Mutating a nanobody against a probable molybdenum cofactor guanylyltransferase

The target is a probable molybdenum cofactor guanylyltransferase from Halobacteriales: MNSHKSEAVRDEGMSDRDRPRVRGVVLAGGRSTRFGDADKALATFEGRPLVVRAVDAVAAATEGPPLLSVATDAQAERLGDVLGDRPVEPVRDDPSLSGPLAGLSAAVAATGAPWLFACACDMPLVSPESVEALRARITESGAPAPGDTRGERVDAVVPVVDGCDQPLHALYRRAALDDALGDLAAGDALMGLLDELSVERVAADAVDAPLAEATTNVNTRGDLAALRERDPRE

The starting nanobody, numbered sequentially along its chain, is: QVQLQESGGGLVQPGGSLRLSCAASGFTDNSGYMSWVRQAPGEGREWVSSIGSDLKVLYYADSVKGRFTIARDNVKNTLYLLMDSLKSDDTAVYYCARFDPKLASMSWGQGTQVTVSS

Structure prediction before any mutation:
Amino acid sequence: MNSHKSEAVRDEGMSDRDRPRVRGVVLAGGRSTRFGDADKALATFEGRPLVVRAVDAVAAATEGPPLLSVATDAQAERLGDVLGDRPVEPVRDDPSLSGPLAGLSAAVAATGAPWLFACACDMPLVSPESVEALRARITESGAPAPGDTRGERVDAVVPVVDGCDQPLHALYRRAALDDALGDLAAGDALMGLLDELSVERVAADAVDAPLAEATTNVNTRGDLAALRERDPRE
Amino acid sequence: QVQLQESGGGLVQPGGSLRLSCAASGFTDNSGYMSWVRQAPGEGREWVSSIGSDLKVLYYADSVKGRFTIARDNVKNTLYLLMDSLKSDDTAVYYCARFDPKLASMSWGQGTQVTVSS
């Protein structure tokens, strides 16, 4: 599976168009209070805002402009200023839900793609390779791929890092996500969503991709500084 | 009020070519990217290509790279899609879309049908 686009190398002489289409979703709505007055999405890592890093990584591994979920018009304007002409399709969080569920619900309503990749903005090391590794696990309908010994329909593909599900770096079958979200209310937690889905959990060491690094999140400026010392990016 | 009108669709044999146009009007400046998006029967929308207001190409779907060319004329307010080496899988309704950065919203045309069949 090609993890990077190369316009000169990956032209029309080879076809990989039989894999399910995946629309990217970058979840930028909700609180940004852990970084003082600024949106966490606008904090920089290695010279680039976190939202720009997320959009670029997601776009490289998914089809079409990523959906960008935002809480307010003012947030959309601030993020738009740093995103420039990068193709994104902004959507407003669903007011009947809260937190990441509000953004997921808005994304489901905005696209007919059979699968969504959901990405939080607080994962500065997100990469196209980690998305492609998850995409290798799906079929368009969620039915097992030929040769897949699990035999179960898959509604979501979720990394597990240090025993913790990473639902904000994960694939969701759109139709299943839509159904599950229809049963939830404003107070419901993101983990309750996973209880409604048939989830394939992928251990970080089960794939040849940097899932543990890609799902590292930051909550404070101290977390971001610590990450710079650990994983410098080129 | 923004209006987008596509034209140039039709029936063509495999290996053939078509040129789609989208006439755009009703906006106050040429800011924002424009896109071609297609939808085959019974399928969801597929983003085909996007081009910025500075005329730089921003995106081509892998399925069309090397065969399709997006172009934008800011003087005529017209978006084009030049489609070569057409395949049956390219059969779809093709929509023109424009992002308005001031409103943070997308405007859509009515679509034009492209059918590739022998």

All structures and effects on binding here are computed predictions, not measurements.

1. The binder's M34, in CDR1, has no steady contact with the target. Does M34→W strengthen or weaken the predicted complex? It weakens it, so the starting design remains the parent. The variant has no reliable placement on the target. Contacts do not explain this, though the bulky tryptophan may disturb the nanobody's own packing.

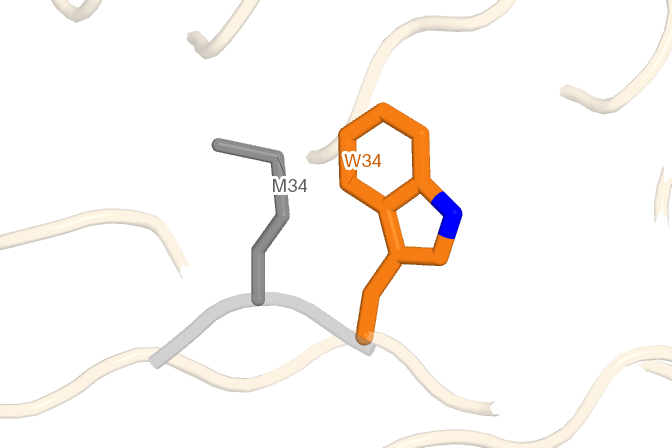
M34→W, with the old side chain gray and the new one orange; target residues, blue in other close-ups, are too distant to appear. The close-ups each come from a single predicted structure, whose polar contacts are dashed; only those that persist from model to model count as bonds in the text.

2. In CDR2, Y59 rests against target G64 and hydrogen-bonds to its backbone. Is predicted binding preserved in the Y59→P variant? No, it is greatly reduced, and no convincing complex emerges. Proline removes both ring and hydroxyl, and may also distort the binder's backbone.

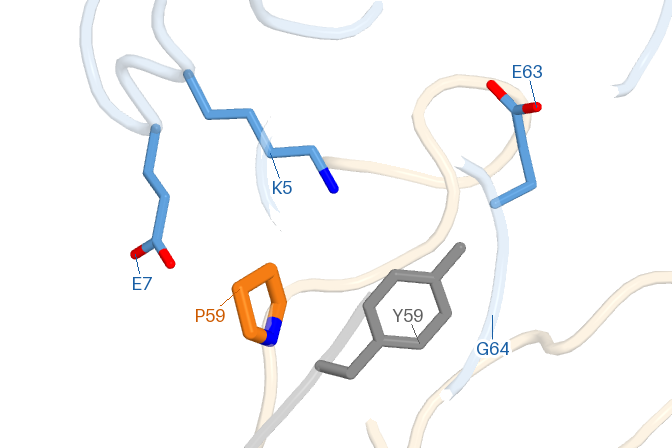
Y59→P overlaid on the parent's pose, with target K5, E7, E63 and G64.

3. M106 in CDR3 lies against target E89. Is M106→N expected to enhance affinity, reduce it or be neutral? It reduces predicted affinity sharply, leaving the binder's position uncertain. Short, polar asparagine probably cannot replace methionine's long nonpolar surface.

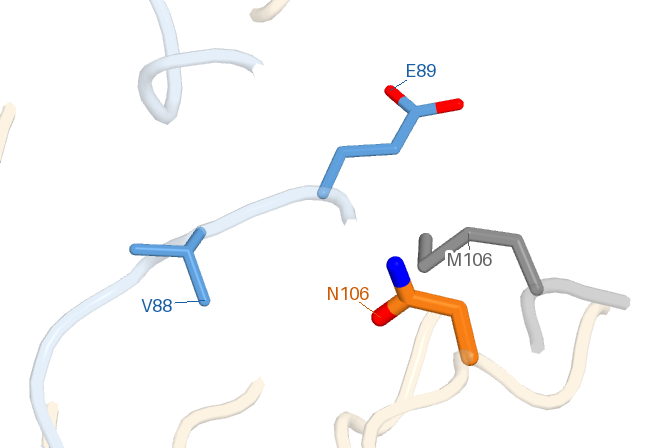
M106→N beside target V88 and E89.

4. Also in CDR3, F99 touches target P90, while P101 has no steady partner. With F99→L + P101→S, does the binder become less sticky? No, it is predicted to be stickier, and this variant becomes the parent. L99 still meets P90 and S101 stays free, but the binder shifts, bringing its Y33 against target R86 and its M106 against P90. A smaller side chain or a looser loop might allow this; neither mutation can be credited alone.

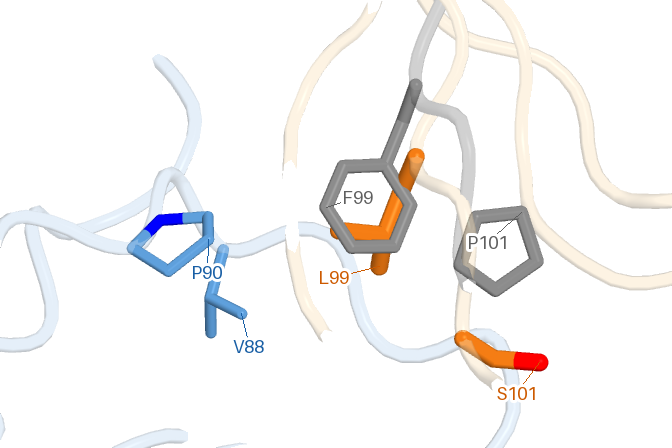
F99→L + P101→S with target V88 and P90.

5. CDR3's A104 grazes target R92, and its neighbour S105 makes no lasting contact. Where does A104→Y + S105→V belong: stronger binder, weaker binder or no change? A much weaker binder, by prediction, with no dependable pose. Tyrosine could crowd the interface or valine could upset the loop, but this pair cannot tell us which.

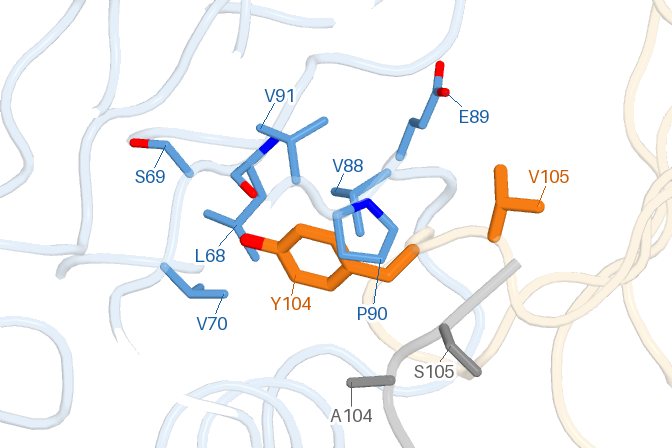
A104→Y + S105→V overlaid on the parent's pose, with target L68 to V70 and V88 to V91.

6. L103 in CDR3 only brushes target A76 and R92. Is L103→T a good or bad idea for binding? A bad one: predicted binding drops. T103 skims target E77, and the binder's framework residue W47 loses contact with target G64. Threonine's branching next to the backbone may alter how the loop sits.

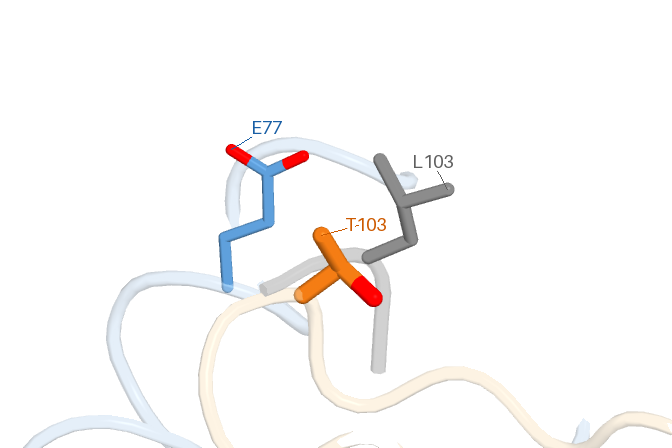
L103→T near target E77.

7. The parent still has S105, which lacks a steady target partner. Does S105→V alone strengthen or weaken the modelled complex? It weakens it severely, and the binder cannot be placed with confidence. This mutation is enough to account for the loss in variant 5, leaving tyrosine at 104 unjudged. Contacts offer no explanation, but serine may support a CDR3 shape that valine disfavors.

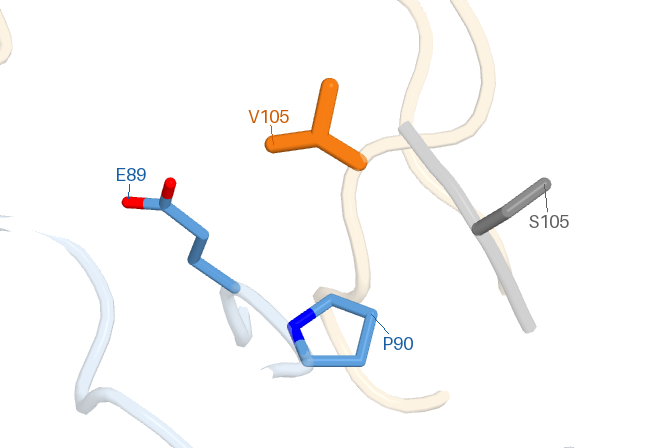
S105→V overlaid on the parent's pose, with target E89 and P90.

8. CDR1's Y33 leans on target R86 and P87 and hydrogen-bonds to the backbone of V88. Does binding survive Y33→D? No, it is predicted to fall steeply, and no trustworthy pose remains. Aspartate gives up the broad aromatic surface and brings negative charge toward target D85 and E89, both likely costs.

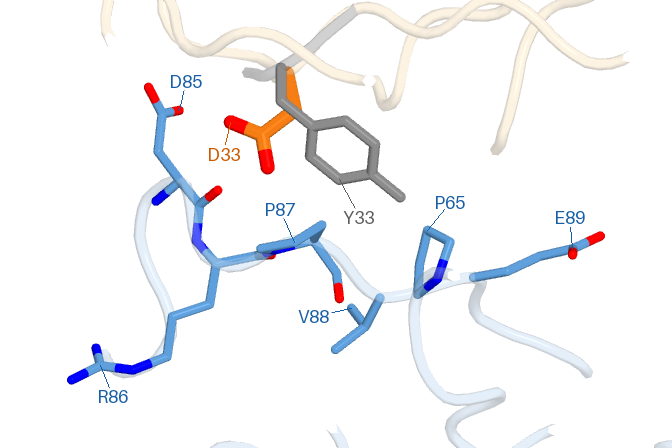
Y33→D overlaid on the parent's pose, with target P65 and D85 to E89.

9. Back in CDR3, L103 lightly touches target A76 and R92. Would you class L103→H as affinity-enhancing, affinity-reducing or neutral? The prediction is affinity-reducing. Like threonine, histidine only just reaches target E77. Two differently shaped polar residues both fall short, suggesting that leucine's nonpolar character matters here.

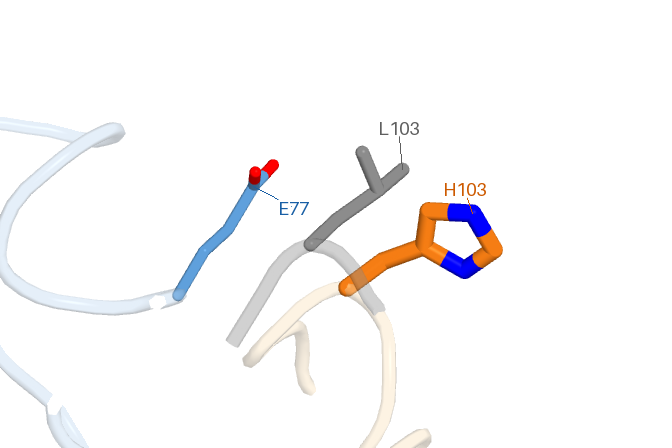
L103→H near target E77.

10. The binder's A104 has just a glancing contact with target R92. Does A104→L make the binder less sticky? No, it is predicted to be far stickier, and this variant becomes the parent. L104 nestles among target A76, L79, G80 and L83 on a helix and P90 on a strand, probably filling a hydrophobic pocket that alanine is too short to reach. The binder's Y33 and L103 also settle against target P65 and E77 respectively, while its W47 leaves G64.

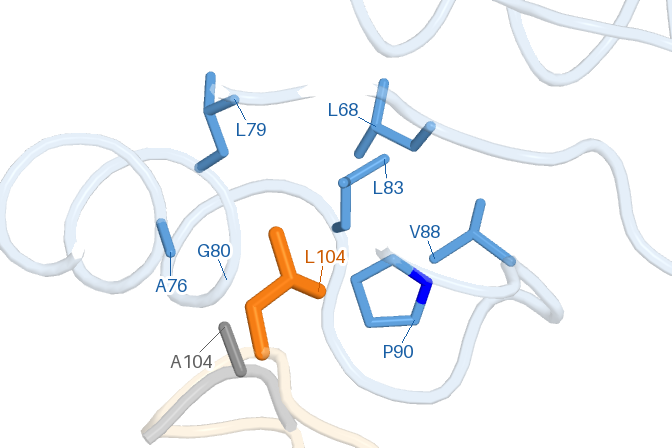
A104→L among target L68, A76, L79, G80, L83, V88 and P90.

11. In this parent, S101 skirts target G80, D81 and G84, and L103 rests on E77. Does S101→H + L103→W give a stronger binder, a weaker one or no change? A weaker one, as modelled. H101 lies against target G84 and W103 keeps E77, so the contacts do not explain the decline. Either larger ring might strain CDR3.

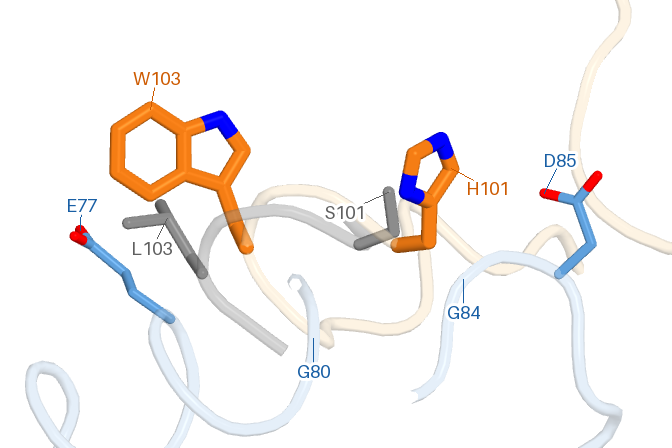
S101→H + L103→W with target E77, G80, G84 and D85.

12. The binder's M106 now sits against target P90. How about M106→D: good or bad for binding? Very bad: predicted binding plunges, and the variant finds no reliable pose. As with asparagine, losing nonpolar packing is the likely cause, and repulsion from target E89 may add to it.

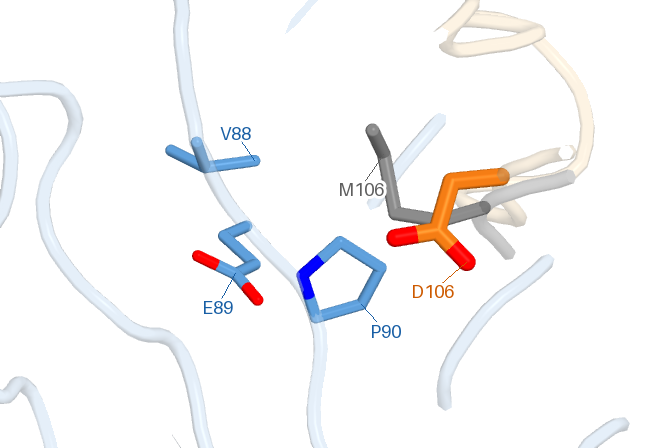
M106→D beside target V88, E89 and P90.

13. CDR3's L99 also contacts target P90. Does L99→T strengthen or weaken the computed complex? It weakens it. T99 keeps P90, and the binder gains a hydrogen bond from S101 to the backbone of target G84 and a contact from M106 to E89. However, its Y33 loses packing against target P65 and V88 and a backbone hydrogen bond to D85. The smaller, polar residue may reseat the binder at Y33's expense.

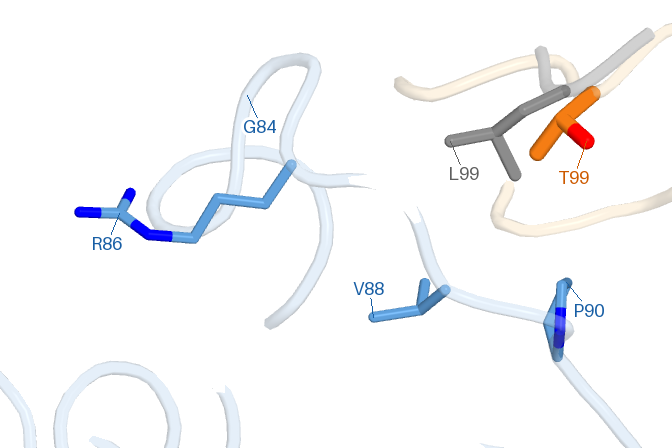
L99→T with target G84, R86, V88 and P90.

14. In CDR1, S31 grazes target D85, and the backbone of G32 hydrogen-bonds to it. Is predicted binding preserved with S31→R + G32→R? No, it is reduced. Despite their complementary charge, both arginines merely brush D85. The hydrogen bond disappears, and the binder's L104 loses target L83. The added bulk or the loss of glycine's flexibility may be responsible.

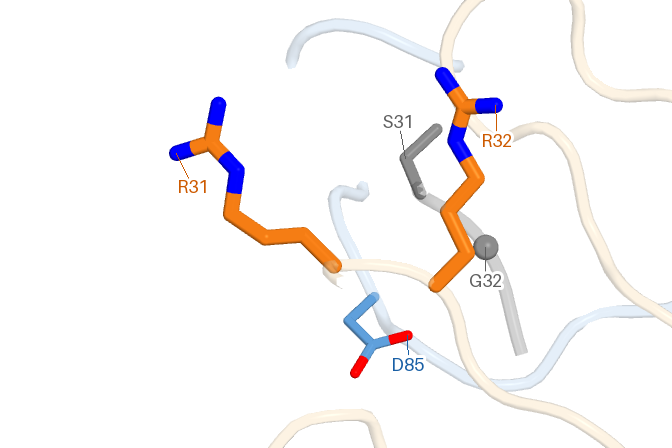
S31→R + G32→R near target D85.

15. The binder's S31 lightly touches target D85, while its L104 occupies the pocket between helix and strand. Is S31→G + L104→I affinity-enhancing, affinity-reducing or neutral? It is predicted to reduce affinity. G31 has no steady contact, and I104 trades the pocket for target D73. The binder shifts, gaining contacts with target E77, D85 and V88 but losing CDR1's hydrogen bonds to D85 and its contact with P65. Isoleucine's shape may suit the pocket poorly, though the glycine could contribute.

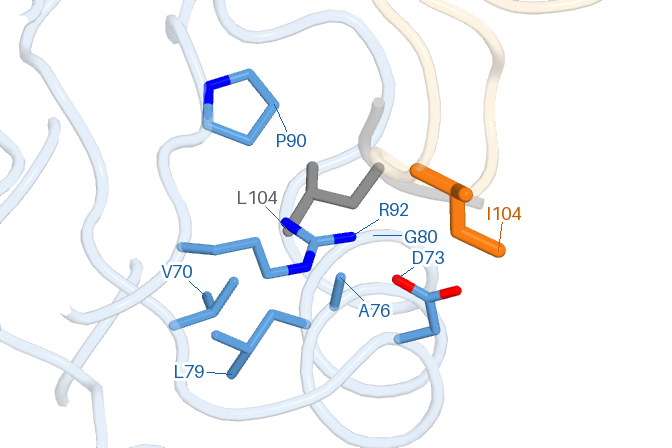
L104→I with target residues including D73, A76, L79, G80 and P90.

16. K56 in CDR2 makes no lasting target contact. With K56→S, does the binder become less sticky? No, it is expected to be stickier, and the mutation is kept. S56 also lacks a partner, so the effect appears indirect. In the framework, E46 gains a salt bridge to target R21, and W47 exchanges target R23 for E63 and G64. CDR1's backbone hydrogen bonds to D85 vanish, suggesting they are dispensable.

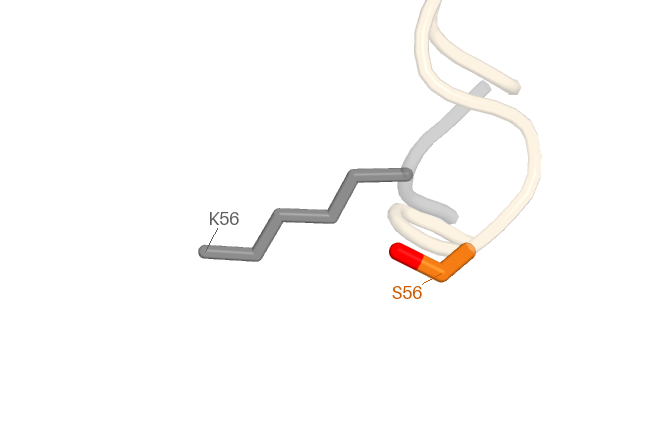
K56→S, with no target residue near enough to appear.

The best design is variant 16, which carries K56→S + F99→L + P101→S + A104→L. Its interface is confidently modelled, and it is predicted to bind far better than the starting nanobody.

Its sequence is: QVQLQESGGGLVQPGGSLRLSCAASGFTDNSGYMSWVRQAPGEGREWVSSIGSDLSVLYYADSVKGRFTIARDNVKNTLYLLMDSLKSDDTAVYYCARLDSKLLSMSWGQGTQVTVSS

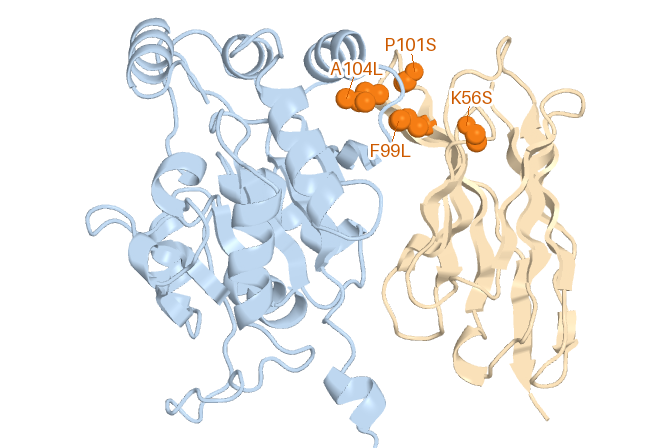
The final complex, with the target pale blue, the binder pale orange and the mutated side chains as orange spheres.

What does this target want from a binder? The predictions favor, above all, leucine at binder position 104, in the pocket formed by target A76, L79, G80, L83 and P90. Around it they favor nonpolar CDR3 side chains: L99 on target P90, L103 against E77, and M106 across E89 and P90. Even beside these glutamates, nonpolar packing fares better than the polar replacements tried. The binder's small S101 adds a hydrogen bond to target D85.

Outside CDR3, they favor keeping two tyrosines. Y33 covers target P65 and R86 to V88 and hydrogen-bonds to the V88 backbone, while Y59 ends up against target P87. The framework also contributes, though its contact residues are untested: R45 hydrogen-bonds to target A110 and G112, E46 pairs with R21, W47 covers E63 to P65, and W108 meets E89.

The predictions disfavor short polar residues at binder positions 99 and 106, threonine or histidine at 103, aspartate at 33, proline at 59, and paired arginines at 31 and 32. They also disfavor tryptophan at 34 and valine at 105, yet favor serine at 56, so positions with no steady target contact deserve care too.